Mutating a nanobody against an Enterobacterales helix-turn-helix regulator

The starting design was a 121-residue nanobody (VHH) that the model could not place with confidence on its target, a helix-turn-helix transcriptional regulator from Enterobacterales. Every structure here was computed, and every statement about binding was inferred from those structures without any measurement.

Target sequence, possibly a single domain of the protein: MDKKYKIIRAREVMNLIGFRARSSFDYFYKDPENHFPAPVNITKSRYGWVSSEVDAWLAERLEARGRNNPGKDA

Starting nanobody: QVQLQESGGGVVGPGGSLRLACAFSGRADDYPVMAWFRQTPGEERDFVAAIFRLTGSSSYGDFVEGRFTITRDNAKNTVNLQMNFLKPEDTADYYCAALRVRTPFDMRLYWGQGTQVTVSS

The predicted pose of the binder on its target:
């Protein structure tokens, strides 16, 4: 299996999770209560997010909501 | 209201293939994650596959083991699941799901009605 790690920039993350303003996103990912993945440095002055970690964060929220379906699980 | 409609389920022999499709309403941009789940009677729903709009990346449940492929066609507003080398343990109701994100604090998961896949001798 070819799992590639891609570093995605803030604009790409913002579009993925629904932020329009950079300052709102900055407050969000820096707040430890949101449990958003920490950025990683590409260089000393450039940073981004590991795509698989962002995907995992979204998948976790998808899976948590998946438990509350109207199917036979009641 | 978000509407999701699955199709392509059916009965197939072991080792066979099926292609599920999910048509969704609204704008493709409203759904950063589209996914497939499956459920057998008396069990929790299992994650099958997800596709991420912005990155184009896909992820799969461990049991998939490279046999399934999720794709997304934003022009047709469809998400497809190609299932190959089907096994009896793949027998389940398969549900399309869409994660709608208005903000990170207002995420909603919408479900289709499901489509049955039966892999039997």

Numbering runs sequentially along each chain and follows no antibody scheme. All mutations were in the nanobody, each round starting from the best design so far, called the parent sequence.

1. The first round changed R to K at position 53 in CDR2 and R to S at position 108 in CDR3. Neither arginine had contacts that could be trusted. Predicted affinity stayed about the same, and the parent sequence was kept. Exchanging one positive side chain and removing another left the placement uncertain.

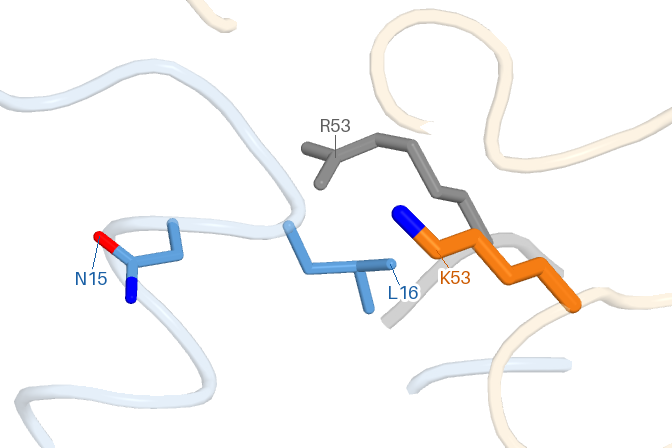
R to K at position 53 is shown with target N15 and L16, with the old side chain gray, the new one orange and target residues blue. Each close-up shows one of several predicted models, with close polar atoms joined by dashes; some don't hold up in repeat predictions, and the text doesn't count them.

2. Two aromatic residues with no assignable partners were changed: Y to F at position 31 in CDR1 and F to H at position 105 in CDR3. By the model, the variant was about as likely to bind as before, and it was not retained. It too lacked a dependable pose.

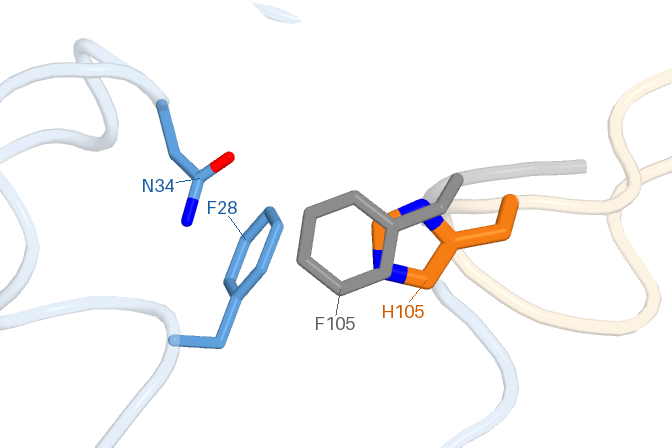
F to H at position 105 is shown with target F28 and N34.

3. This round combined L to F at position 54 in CDR2 with L to F at position 109 in CDR3, where neither leucine had defined contacts. The pair was predicted to be harmful and was dropped. With both designs uncertainly placed, contacts could not explain why.

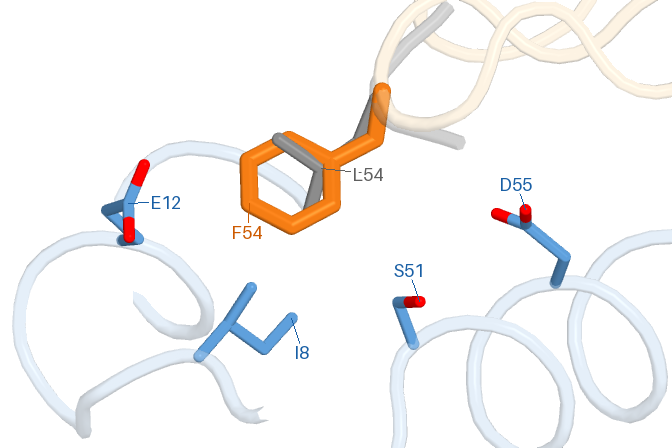
L to F at position 54 is shown with target I8, E12, S51 and D55, the old binder overlaid on the new pose.

4. The only mutation was P to G at position 104, replacing a CDR3 proline whose partners were unknown. The variant was predicted to bind more tightly and became the parent sequence. It now sat in a well-defined position, with the backbone of binder G104 hydrogen bonded to the backbone of target I17. Proline restricts the chain and lacks an amide hydrogen, so glycine probably freed the loop to make this pairing.

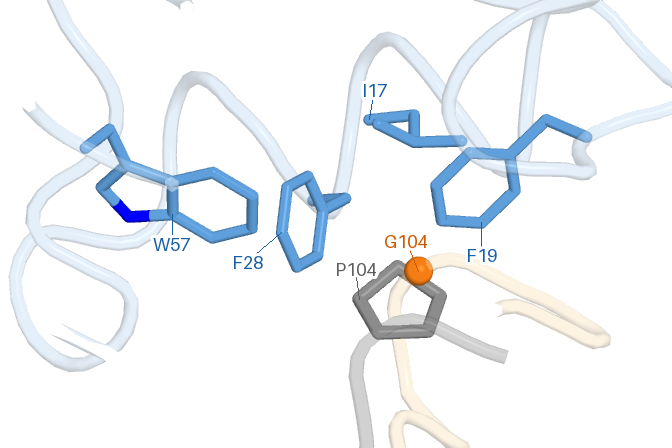
P to G at position 104 is shown with target I17, F19, F28 and W57.

5. Next came R to V at position 102 in CDR3, where the arginine only grazed target G18. The mutation was predicted to be harmless but offered no advantage, so the parent sequence stood. Valine made the same marginal contact, suggesting that this side chain contributed little.

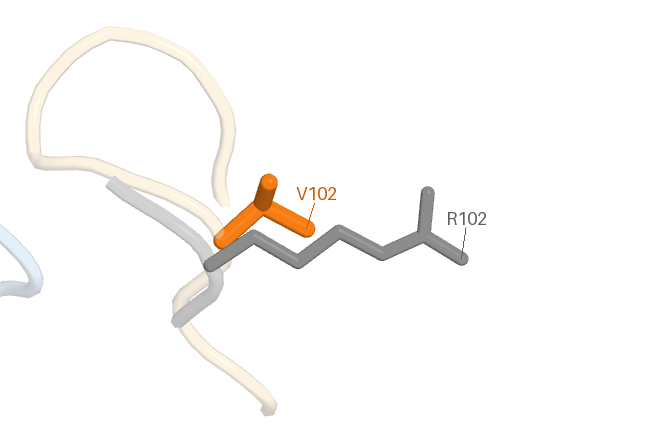
R to V at position 102 is shown, with no target residue near enough to draw.

6. CDR3 received V to T at position 101 and F to W at position 105. The valine had rested on target I17, and the phenylalanine on target F19 and F28. Predicted affinity was essentially unchanged, and neither mutation was kept. The threonine still lay against I17 and added a hydrogen bond to the backbone of target L16, while the tryptophan extended the aromatic packing to target Y27. The cost of burying polar atoms may have offset the added contacts.

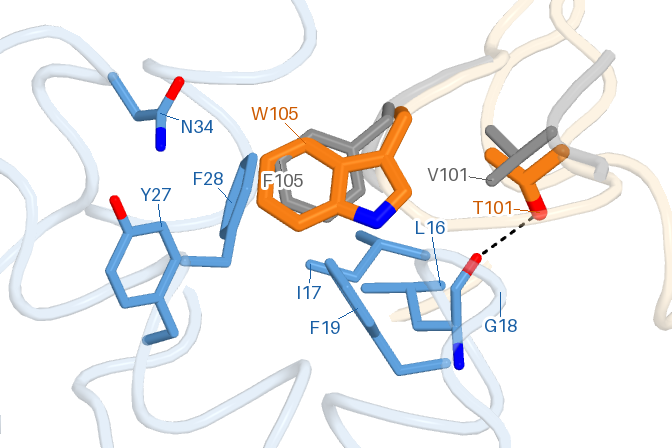
F to W at position 105 and V to T at position 101 are shown with target residues including L16, I17, F19, Y27 and F28.

7. F to R at position 52 replaced a CDR2 ring that lay against target D55 and A59. The variant was predicted to bind more weakly and was discarded. It no longer had a reliable pose. Although arginine could in principle pair with that aspartate, the site seemed to depend on the shape of the phenyl ring.

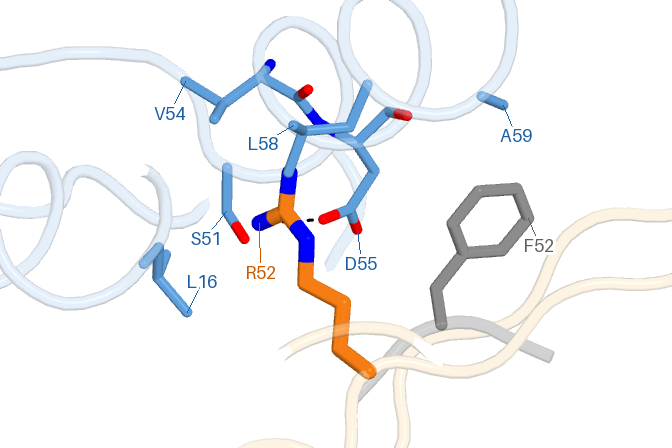
F to R at position 52 is shown with target residues including V54, D55, L58 and A59.

8. S to R at position 57 in CDR2 came with L to M at position 109. The serine had brushed target D55, and the leucine had packed against target L62 and R65. The result was a predicted loss, leaving the parent sequence in place. The model could not settle on a placement. Crowding by arginine or looser packing by methionine could have been responsible.

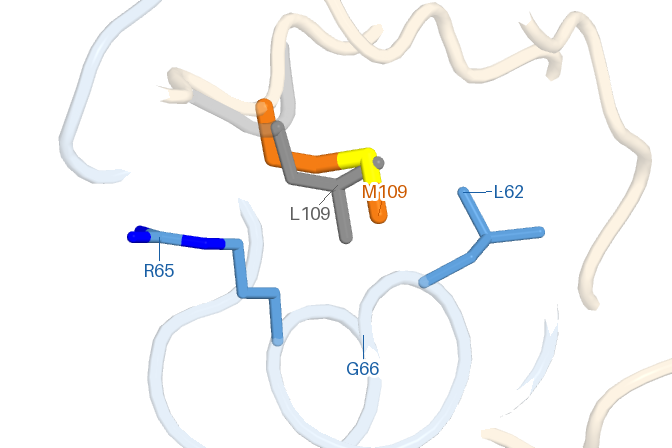
L to M at position 109 is shown with target L62, R65 and G66.

9. L to F at position 54 returned, this time with V to I at position 101. The leucine had nestled among target I8, L16, S51 and V54, and the valine had touched target I17. Predicted affinity was lower, and both mutations were dropped. The pose became uncertain. Together with round 3, this hinted that phenylalanine was too bulky at position 54, although it was never tested alone.

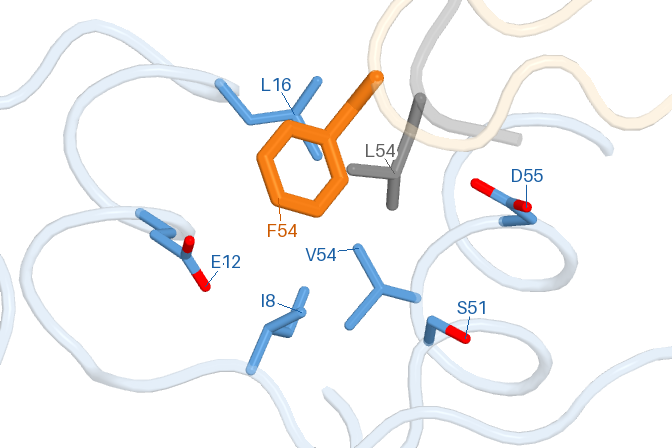
L to F at position 54 is shown with target residues including I8, L16, S51 and V54.

10. The mutations were P to A at position 32 in CDR1 and T to D at position 55 in CDR2. The proline had contacted target L16, while the threonine had packed against and hydrogen bonded to target D55. The pair was predicted to be helpful and entered the parent sequence. Binder A32 now touched target L58, and binder R53 settled against target L16. The new binder D55 packed against target S51 and hydrogen bonded to it, despite lying near the like charge of target D55. The rearranged contacts may have outweighed that repulsion, but neither mutation could be credited separately.

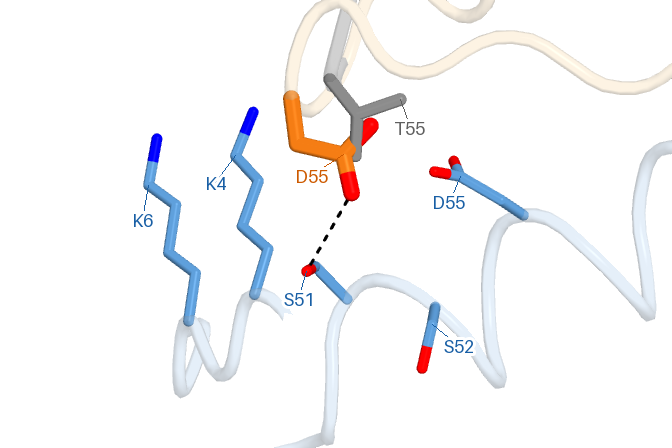
T to D at binder position 55 is shown with target K4, K6, S51, S52 and D55.

11. R to V at position 102 was paired with F to D at position 105. The arginine had skimmed target I17 and G18, and the phenylalanine still lay on target F19 and F28. This variant was predicted to bind far more tightly, and both mutations were carried forward. Binder D105 traded the aromatic contacts for a salt bridge with target R61 and a backbone hydrogen bond to target R65. Binder V102 stayed peripheral, and binder T103 picked up target F19. Meanwhile, binder M107 lost its backbone hydrogen bond to target R65, and binder L109 lost contact with target L62. Since the valine alone had changed little in round 5, charge pairing was the likelier cause, though that test used an earlier parent sequence.

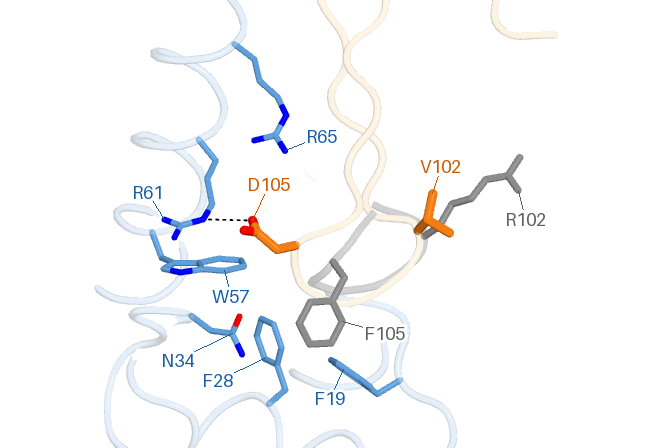
F to D at position 105 and R to V at position 102 are shown with target residues including F19, F28, R61 and R65.

12. This round made D to T at position 55 and D to F at position 105. The first aspartate had engaged target S51, and the second target R61 and R65. Predicted affinity was far lower, so both aspartates stayed. The threonine's hydrogen bond went to target D55, and the phenylalanine lay on target F19, Y27 and F28, with the salt bridge gone. Binder M107 regained its bond to target R65, but binder R53 lost a hydrogen bond to target N15 and binder W111 left target N69. Aromatic packing apparently could not replace the aspartates' polar contacts.

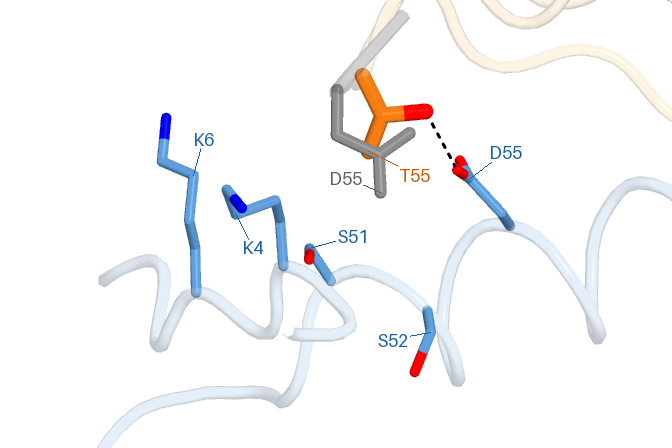
D to T at binder position 55 is shown with target K4, K6, S51, S52 and D55.

13. A to Q at position 32 lengthened a side chain that by now only lightly touched target L16 and L58. There was no clear predicted gain or loss, and alanine remained. Glutamine packed against target L16 and hydrogen bonded to its backbone, and binder M107 recovered its bond to target R65. However, binder R53 lost its contacts with target N15 and L16, so the changes plausibly cancelled out.

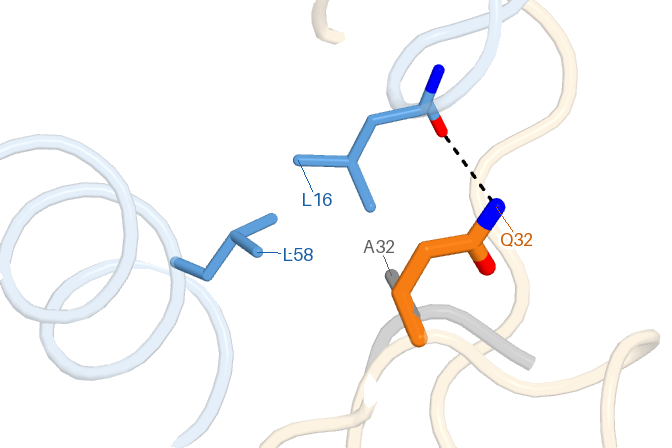
A to Q at position 32 is shown with target L16 and L58.

14. D to T at position 55 was combined with G to P at position 104. The aspartate had hydrogen bonded to target S51, and the glycine to the backbone of target I17. By the model, the variant was much less likely to bind, and it was set aside. No trustworthy pose remained. That agreed with the apparent need for glycine in round 4, though the threonine may have contributed.

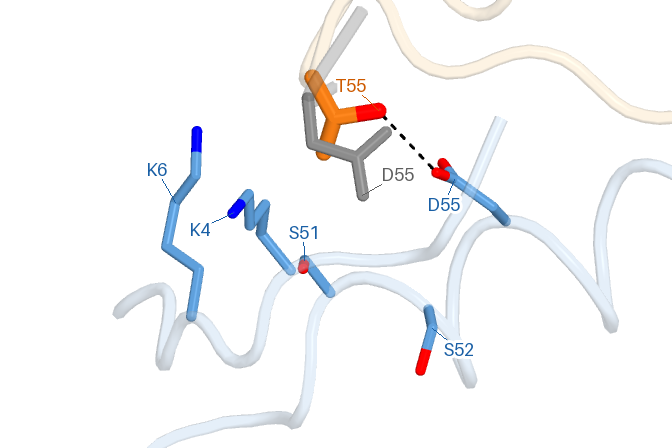
D to T at binder position 55 is shown beside target K4, K6, S51, S52 and D55.

15. D to Y at position 55 changed only the aspartate that bonded to target S51 and sat near target D55. A large predicted loss followed, and the parent sequence was kept. Tyrosine leaned on target K6 and S51 without the hydrogen bond. Elsewhere, binder R45 and L109 gained packing on target P70 and L62, respectively, but binder T103 left target F19, binder W111 left target N69, and binder D105 lost its backbone bond to target R65. A small acceptor for target S51 seemed to matter more than relieving the charge repulsion.

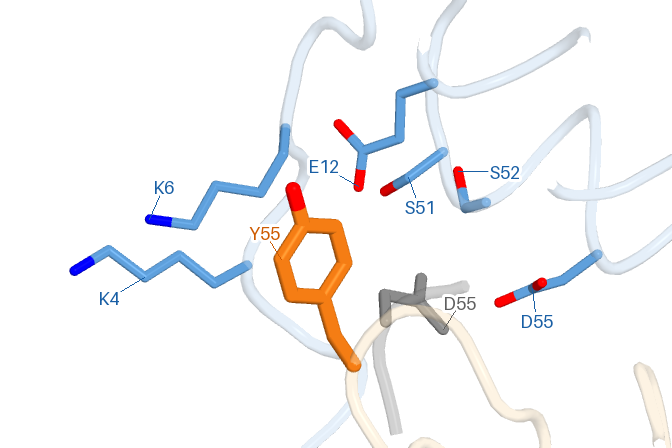
D to Y at binder position 55 is shown with target residues including K6, S51 and D55.

16. F to W at position 52 enlarged the ring resting on target D55 and A59. The nanobody was predicted to bind much more weakly, so phenylalanine was retained. The variant could not be placed reliably. As arginine had also been unfavorable here, the space probably suited a compact, nonpolar ring.

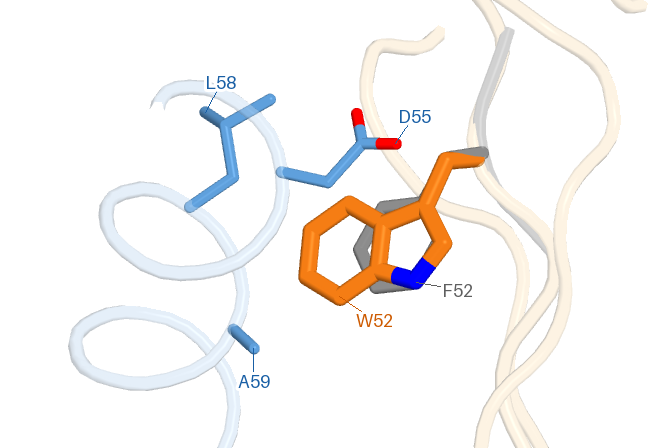
F to W at position 52 is shown with target D55, L58 and A59, the variant overlaid on the earlier design's pose.

17. CDR3 received L to P at position 99 and V to I at position 102. The leucine had packed against target L62, while the valine had hardly reached target I17 and G18. The pair was predicted to be very harmful and was rejected. The defined pose disappeared. Proline was the likelier cause, since it removes the leucine's packing surface and constrains the backbone, but the mutations were not separated.

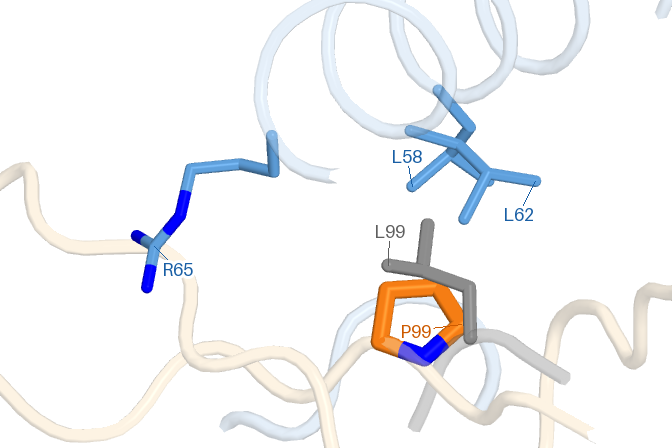
L to P at position 99 is shown with target L58, L62 and R65.

The best design overall came from round 11, with a confidently modelled interface and far higher predicted affinity than the start. It carried P to A at position 32, T to D at position 55, R to V at position 102, P to G at position 104 and F to D at position 105.

Final nanobody: QVQLQESGGGVVGPGGSLRLACAFSGRADDYAVMAWFRQTPGEERDFVAAIFRLDGSSSYGDFVEGRFTITRDNAKNTVNLQMNFLKPEDTADYYCAALRVVTGDDMRLYWGQGTQVTVSS

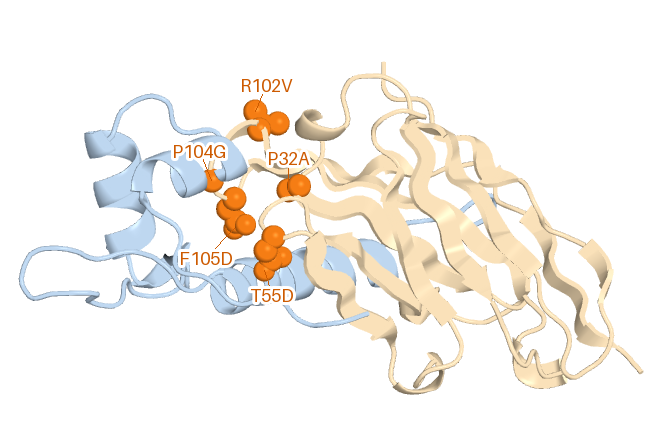
The whole final complex is shown with the target pale blue, the binder pale orange and the side chains that differ from the start as orange spheres.

The predictions favored a broad hydrophobic face against the target's helical surface. Binder V33 covered target L58, while binder A35, L99 and the framework residues F37 and F47 gathered around target L62. Binder F52 lay on target D55 and A59, binder L54 fitted among target I8, E12, L16, S51 and V54, and binder M107 rested on target W57, R61 and R65.

Around that face, the model preferred small residues making specific polar contacts: glycine at binder position 104 for the backbone of target I17, aspartate at 55 for target S51, and aspartate at 105 for target R61 and R65. Binder positions 32 and 102 tolerated quite different side chains. The predictions argued against arginine or tryptophan at binder position 52, tyrosine at 55 and proline at 104. On the weaker evidence of paired mutations, they also disfavored phenylalanine at 54, proline at 99, and giving up the salt bridge at 105 for aromatic packing.